Sequence changes in a nanobody against an SCP2 domain-containing protein

The target is an SCP2 domain-containing protein from Acidimicrobiia.

Target sequence: MTAARPPADMPVFPSDEWVDWLDAALSECRVDDSVGLVLEYHASDDDGSVFCWHVRIASGRVSAAVGRAGEAHGQPVLTLASDRDTAQAIAIEGESAQRAFAEGRLRFSGDPRLLLAARPAMEAIGAVLAGAD

Starting nanobody, numbered sequentially along the chain: EVQLVESGGGVVQPGGSLRLSCAASGFSIRDHEMYWYRQAAGIERELIASIDIYGGKSYVKSVKGRFTISRDNSENTMYLQMNSLRAEDTGLYYCATLFINEEEEELELHWGQGTLVTVSS

This is the structural model for those sequences.
Amino acid sequence: MTAARPPADMPVFPSDEWVDWLDAALSECRVDDSVGLVLEYHASDDDGSVFCWHVRIASGRVSAAVGRAGEAHGQPVLTLASDRDTAQAIAIEGESAQRAFAEGRLRFSGDPRLLLAARPAMEAIGAVLAGAD
Amino acid sequence: EVQLVESGGGVVQPGGSLRLSCAASGFSIRDHEMYWYRQAAGIERELIASIDIYGGKSYVKSVKGRFTISRDNSENTMYLQMNSLRAEDTGLYYCATLFINEEEEELELHWGQGTLVTVSS
């Protein structure tokens, strides 16, 4: 698999600035109105610290924010936990989350059906990060 | 009844080629990311190649350039073309995909029975 190059103006991943940039990049993204869930990402470093952000999919729109999702307001939450390198591969370089799970590099919690339901949104996010929108 | 059946394994000399097939039944591979794993004696299964629903392919370093994964959704079959085989490629080859275990509400790999590849001089 050939990894996608990040856009030249993308902030350093992971960072609050990167999440803000991602949120702005997703403002034009549209998904099916029936999709409603939160993807919560935990990226761990070698020293045990964890960077956390979440992506909310609701009402045909996708947004991103730093931190845990907090109150989901009736939306289901899928949590994706991995080391930093795996999180970067998934979030920026286009690696399949399913493949990362199959290799034992990704753990998730929540209803596994949400991973399938999230596929269109994850693909839309990947397209934004590849710069092909 | 979900089944994955591997075939095409055999004995081959170093430098030789084999083509493995993974015939699926009970579901459509069109909607599934598909995997090949390899298991040498005494070690854990290793994911060596994957193909996503859009035809995107990925390989581990030890097989990149020598193995090619492909799928034929109309035949409900996945393939692994293995070229330039080496002794260290000897092992049991499995195809796999992810399913939801409804009773446990967990994502699990579903495996075939495996097909044996032996590369010997």

Every structure here is computed, and the effect of each change is inferred from how a prediction model scores the interface, with nothing measured.

Trial 1 makes E105L in the binder's CDR3, and predicted affinity increases. The glutamate only grazes target P112, whereas the leucine brushes the whole target stretch from G110 to R113. These contacts are light, so the benefit may come partly from removing a negative charge near target D111. This variant becomes the incumbent, the design on which the next changes are made and against which they are judged.

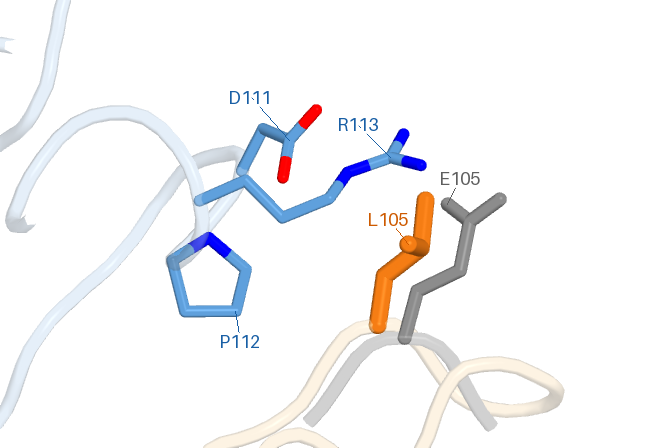
E105L beside target D111, P112 and R113, with the old side chain gray, the new one orange and target residues blue. Each close-up shows one of several predicted models, with close polar atoms joined by dashes; only those that persist from model to model count as bonds in the text.

Trial 2 pairs L98N with E104R in CDR3 and is inferior by the score. Binder L98 lies against target Q98 and F101, which the polar asparagine scarcely reaches, and binder S50 also loses its packing with target R99. Position 104 makes no lasting contact in either form, so looser packing around binder position 98 is the likelier cause.

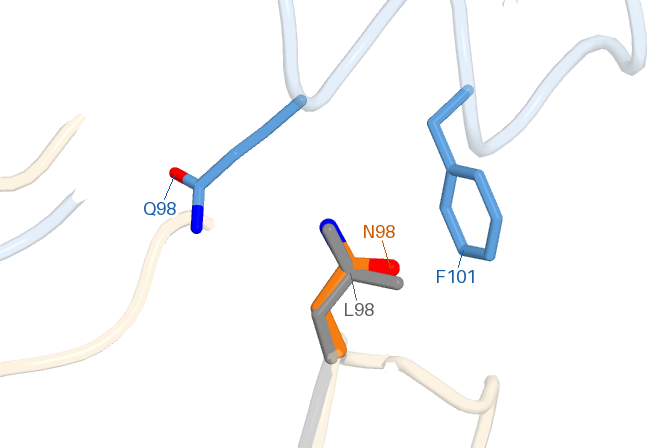
Binder L98N with target Q98 and F101.

In trial 3, E33Q in CDR1 and S58D in CDR2 are together expected to reduce affinity. The incumbent has hydrogen bonds from E33 to target S96 and from S58 to target R99. Both disappear as the binder adopts another pose, leaving Q33 at the fringe of target F101 and F108, and D58 just within reach of target S109. Either change could be responsible.

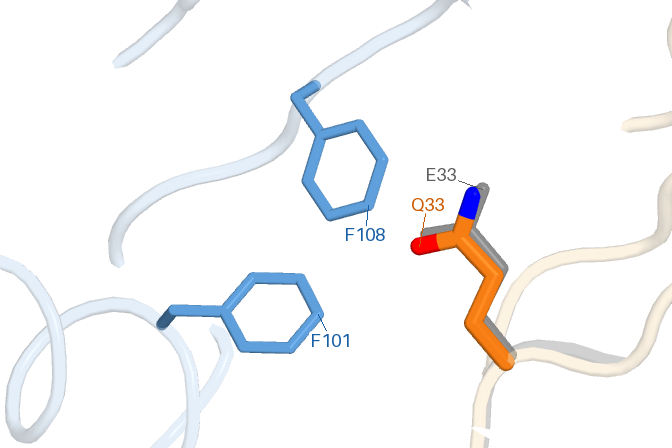
E33Q near target F101 and F108, with the old binder laid onto the new pose.

Trial 4 combines G56R in CDR2 with L109I in CDR3 and is superior by the score. Where glycine offered no steady contact, R56 forms a salt bridge with target E123. Isoleucine at 109 rests against target A102 much as leucine did. The new charge pair is the more plausible source of the gain, although neither change is tested alone. Both are carried forward.

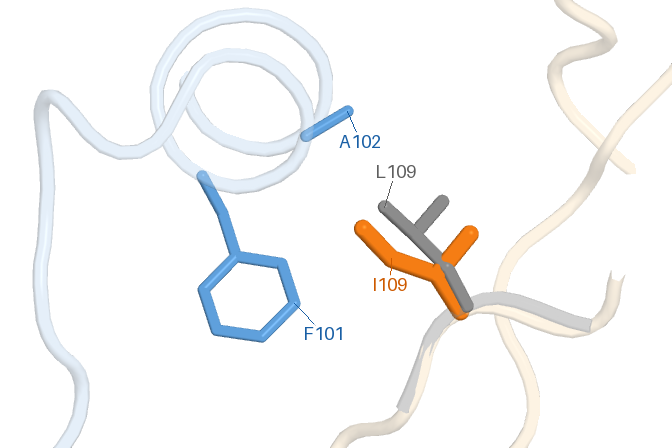
L109I beside target F101 and A102.

Trial 5, Y54G with S58H in CDR2, leaves predicted affinity about level. Removing the tyrosine costs its hydrogen bond and packing with target E123, while H58 lies against target R99 in place of the serine's hydrogen bonds. Binder L47 and I53 also lose their packing with target R99 and R119, respectively. The contacts do not explain why these losses are tolerated. The incumbent stays.

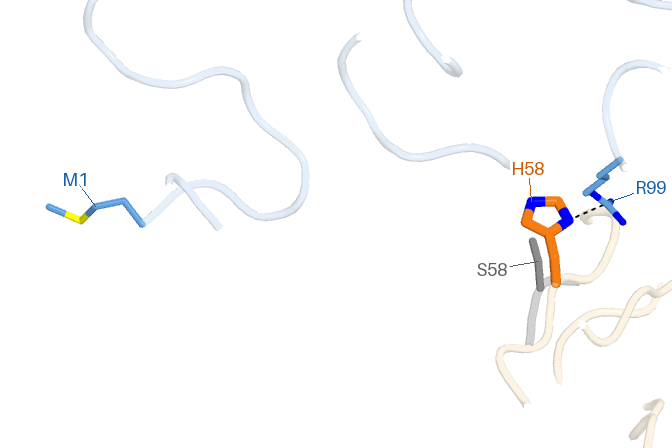
S58H with target M1 and R99.

With S50L and S58Y in trial 6, predicted affinity decreases sharply. Both CDR2 serines form hydrogen bonds to target R99 in the incumbent, and the variant cannot be placed reliably on the target. Two larger side chains may crowd the arginine while depriving it of polar partners, but there is no dependable structure to confirm this.

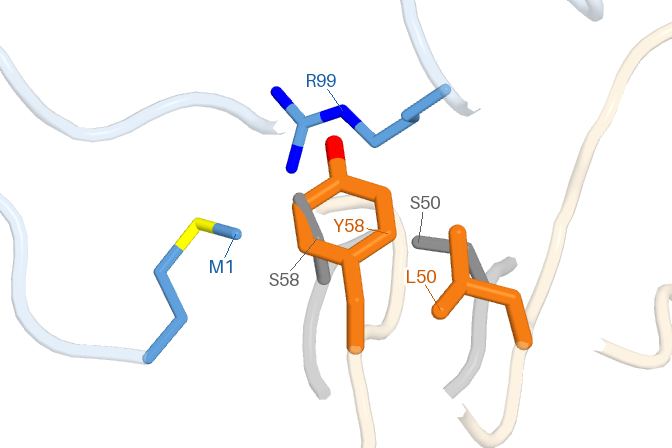
S58Y and S50L with target M1 and R99.

Trial 7 introduces S58W and I100Y, a pair expected to reduce affinity. Tryptophan leans on target R99 without the serine's hydrogen bonds. In CDR3, I100 spans target P112, R113 and L116, but tyrosine retains only P112, and binder I53 loses its packing with target R119. A branched aliphatic residue may fit this patch better than a ring, though the bulk at 58 could also matter.

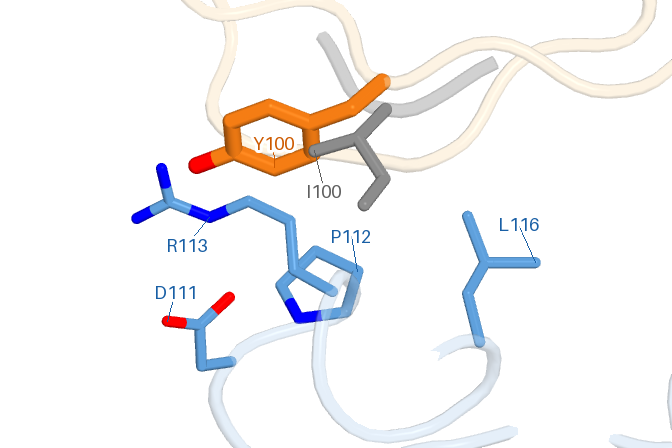
I100Y among target D111, P112, R113 and L116.

Trial 8 makes L105Y alone, and predicted affinity decreases. The tyrosine settles against target R113, replacing the leucine's glancing contacts along target G110 to R113. Closer contact therefore need not mean a better prediction, and the contacts leave the preference for leucine unexplained.

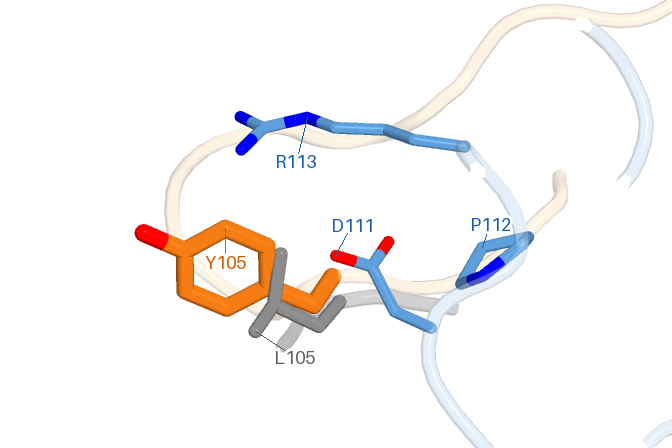
L105Y beside target D111, P112 and R113.

Trial 9, Y35M with S50T, is far inferior by the score. In the incumbent's CDR1, Y35 forms a hydrogen bond to the backbone of target Q98 and sets its ring against target R99 and A102, while binder S50 also bonds to R99. The variant has no trustworthy pose. Methionine lacks both ring and hydroxyl, and threonine keeps a hydroxyl, which points tentatively to the loss of tyrosine.

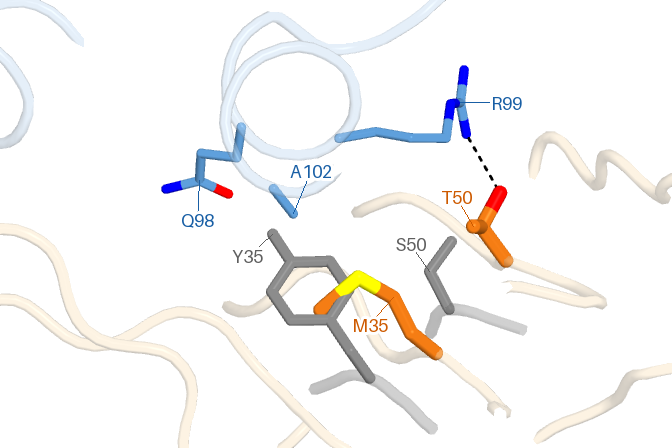
Y35M and S50T with target Q98, R99 and A102.

In trial 10, Y35K and I100T are expected to reduce affinity greatly. The model again finds no reliable placement. A flexible cation replaces the ring beside positively charged target R99, and a smaller, polar residue replaces the isoleucine that covered target P112, R113 and L116. Charge repulsion and lost nonpolar contact could both contribute.

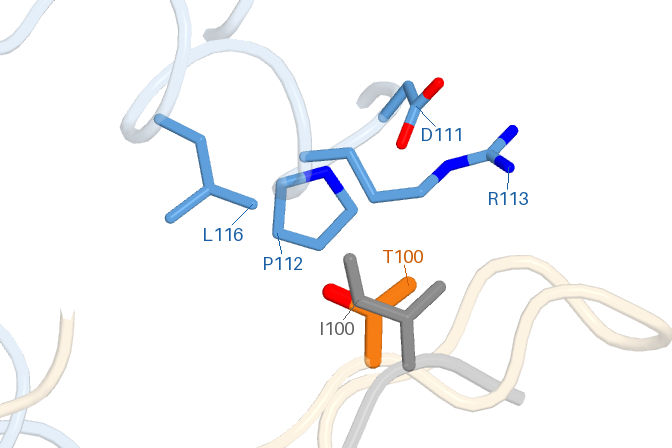
I100T with target D111, P112, R113 and L116.

Trial 11 joins Y54K to E106W, and predicted affinity decreases steeply. The pose changes, and K54 keeps none of the tyrosine's hold on target E123. In CDR3, E106 had only skimmed target P112, but W106 lies across target Q98, L115, L116, R119 and M122. Since the loss of Y54 was tolerated in trial 5, the tryptophan may be drawing the binder into a poorer arrangement, although an effect of lysine is not excluded.

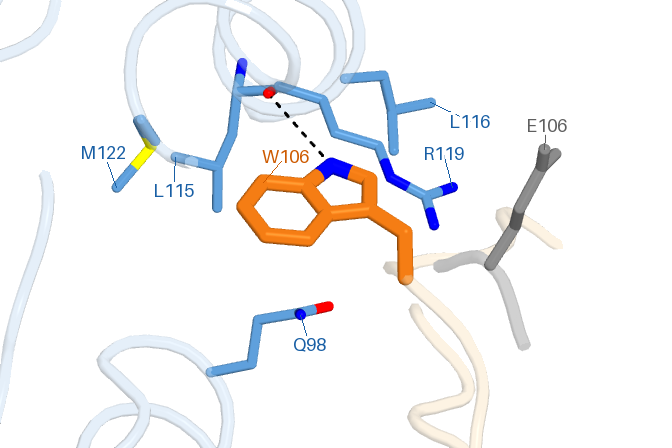
E106W with target Q98, L115, L116, R119 and M122, the old binder laid onto the new pose.

Trial 12 tests E104R alone and is about equal to the incumbent by the score, so it is not kept. Neither side chain engages the target steadily, which probably explains why reversing the charge matters so little. This supports L98N as the cause of the decline in trial 2, though the background has since changed.

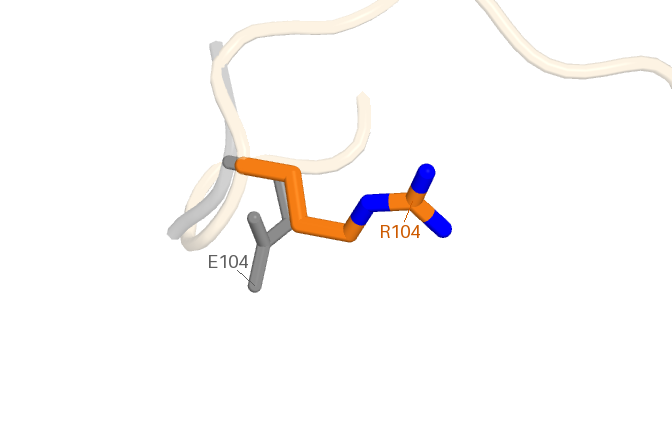
E104R, with no target residue close enough to be drawn.

Trial 13 combines S58H with L98N, and predicted affinity is essentially unchanged. H58 again trades hydrogen bonds for packing against target R99. This time binder N98 forms a hydrogen bond to target Q98, which may offset the loss of the leucine's contact with Q98 and F101. The cost of asparagine thus appears to depend on its surroundings. Neither change is adopted here.

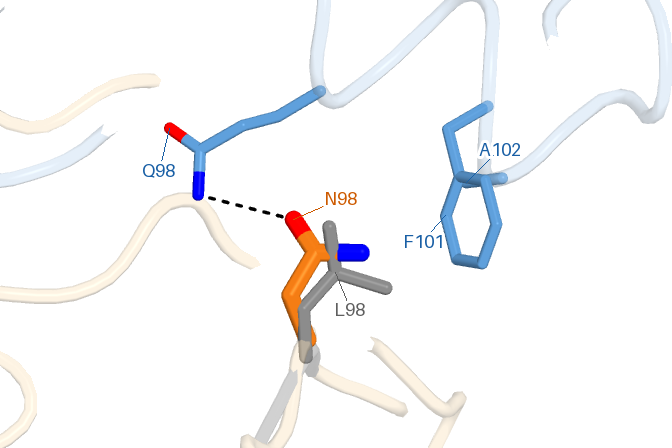
Binder L98N with target Q98, F101 and A102.

Trial 14 places E33T and Y35V in CDR1 and is markedly inferior by the score. No dependable complex emerges. The shorter side chains probably cannot reproduce the hydrogen bond from E33 to target S96, or the reach of Y35 to target Q98, R99 and A102.

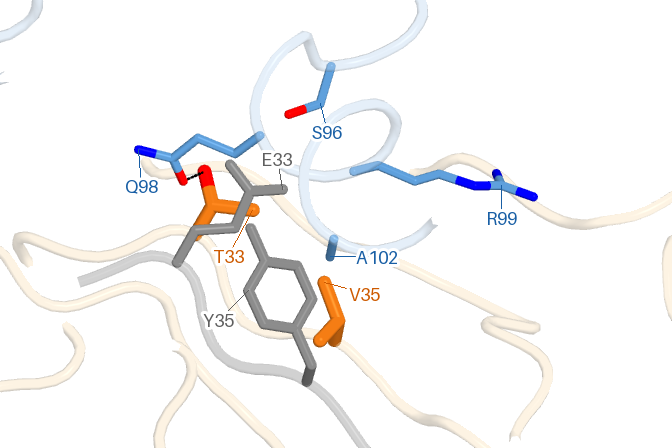
E33T and Y35V with target S96, Q98, R99 and A102.

E106S, in trial 15, is expected to have little effect on affinity. Serine, like glutamate, makes only marginal contact with target P112, suggesting that the charge contributes little. Binder I109 loses its packing with target A102 at no evident cost. The incumbent is retained.

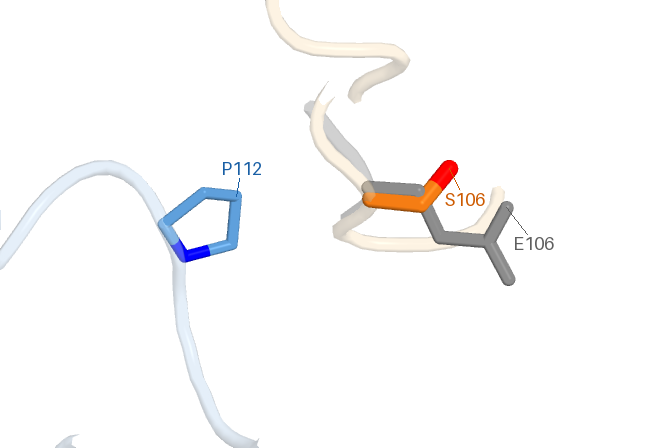
E106S beside target P112.

Trial 16 pairs S58H with L107W and is expected to enhance affinity. In CDR3, L107 contacts target F101 and F108; the broader indole keeps both and extends to target P112, L115 and L116. H58 rests against target R99 in place of the serine's hydrogen bonds, and binder I109 loses its packing with target A102. As earlier pairs containing S58H were neutral, fuller coverage of this hydrophobic patch probably drives the gain, though L107W is not tested alone. Both changes enter the incumbent.

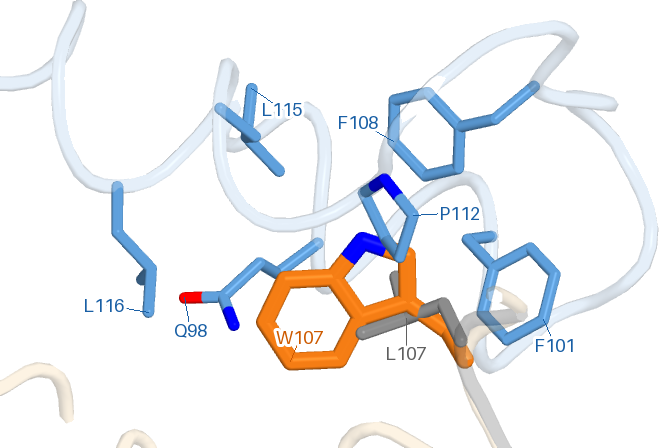
L107W among target Q98, F101, F108, P112, L115 and L116.

Trial 17 makes E102D in CDR3, and predicted affinity holds about steady. Aspartate, shorter by a methylene group, loses the salt bridge to target R113 and finds no other stable partner. That bridge appears to contribute little, and the incumbent keeps E102.

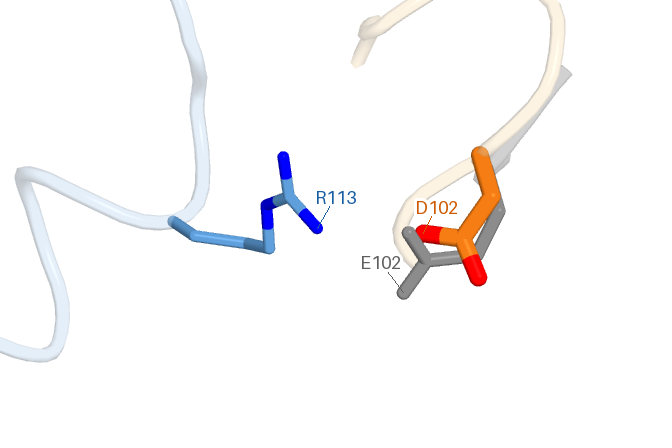
E102D with target R113.

In trial 18, Y35M and S50W bring a large decrease in predicted affinity. In the incumbent, Y35 lies against target R99 and A102, and S50 both touches R99 and forms a hydrogen bond to it. The variant docks differently, with M35 against target P112 and W50 lacking any steady partner. Disrupting the residues around R99 may remove what orients the binder.

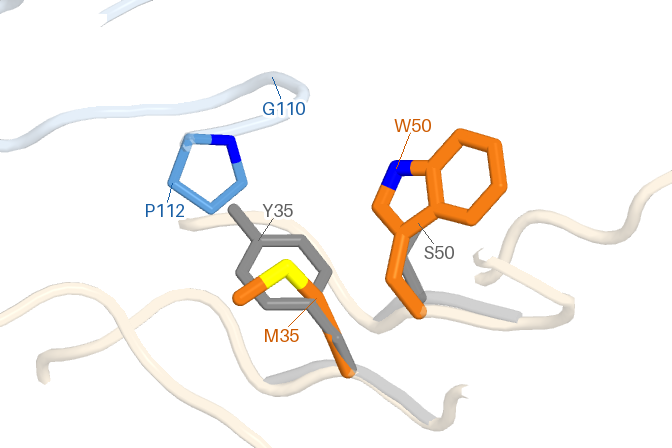
Y35M and S50W with target G110 and P112, the old binder laid onto the new pose.

The best design overall comes from trial 16. It carries G56R, S58H, E105L, L107W and L109I, is far superior to the start by the score, and has a confidently predicted interface.

Final sequence: EVQLVESGGGVVQPGGSLRLSCAASGFSIRDHEMYWYRQAAGIERELIASIDIYGRKHYVKSVKGRFTISRDNSENTMYLQMNSLRAEDTGLYYCATLFINEEELEWEIHWGQGTLVTVSS

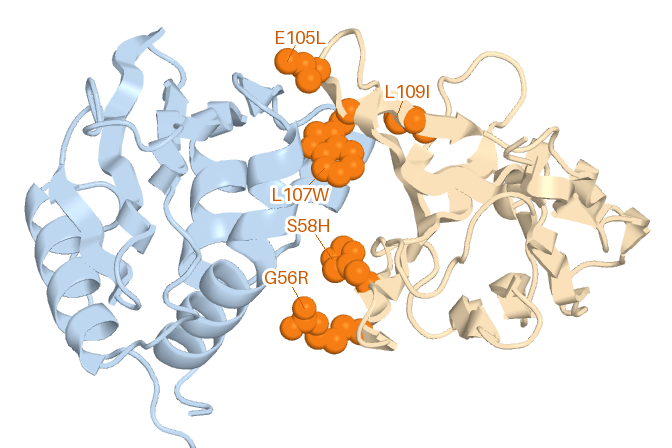
The final complex, with the target pale blue, the binder pale orange and side chains that differ from the start as orange spheres.

The predictions favor a binder that covers the target's hydrophobic patch of F101, F108, P112, L115 and L116. Tryptophan at binder position 107 does this, supported by aliphatic residues at 98 and 100, with leucine preferred to glutamate or tyrosine at 105. Around target R99 and A102, they favor tyrosine at binder 35 and a small polar serine at 50, with serine or histidine at 58. Framework Y37 and L47 adjoin this region, and binder E33 keeps its hydrogen bond to target S96. Arginine at binder 56 complements target E123, while binder positions 102, 104 and 106 tolerate the single changes tried.

The predictions argue most strongly against replacing binder Y35 or S50, since every such variant loses or alters the pose, although each carries a second change. Variants that replace binder E33, or carry aspartate, tyrosine or tryptophan at 58, or tryptophan at 106, are also disfavored, with the same caveat. Added bulk appears most useful where it extends an existing hydrophobic contact and preserves the pose.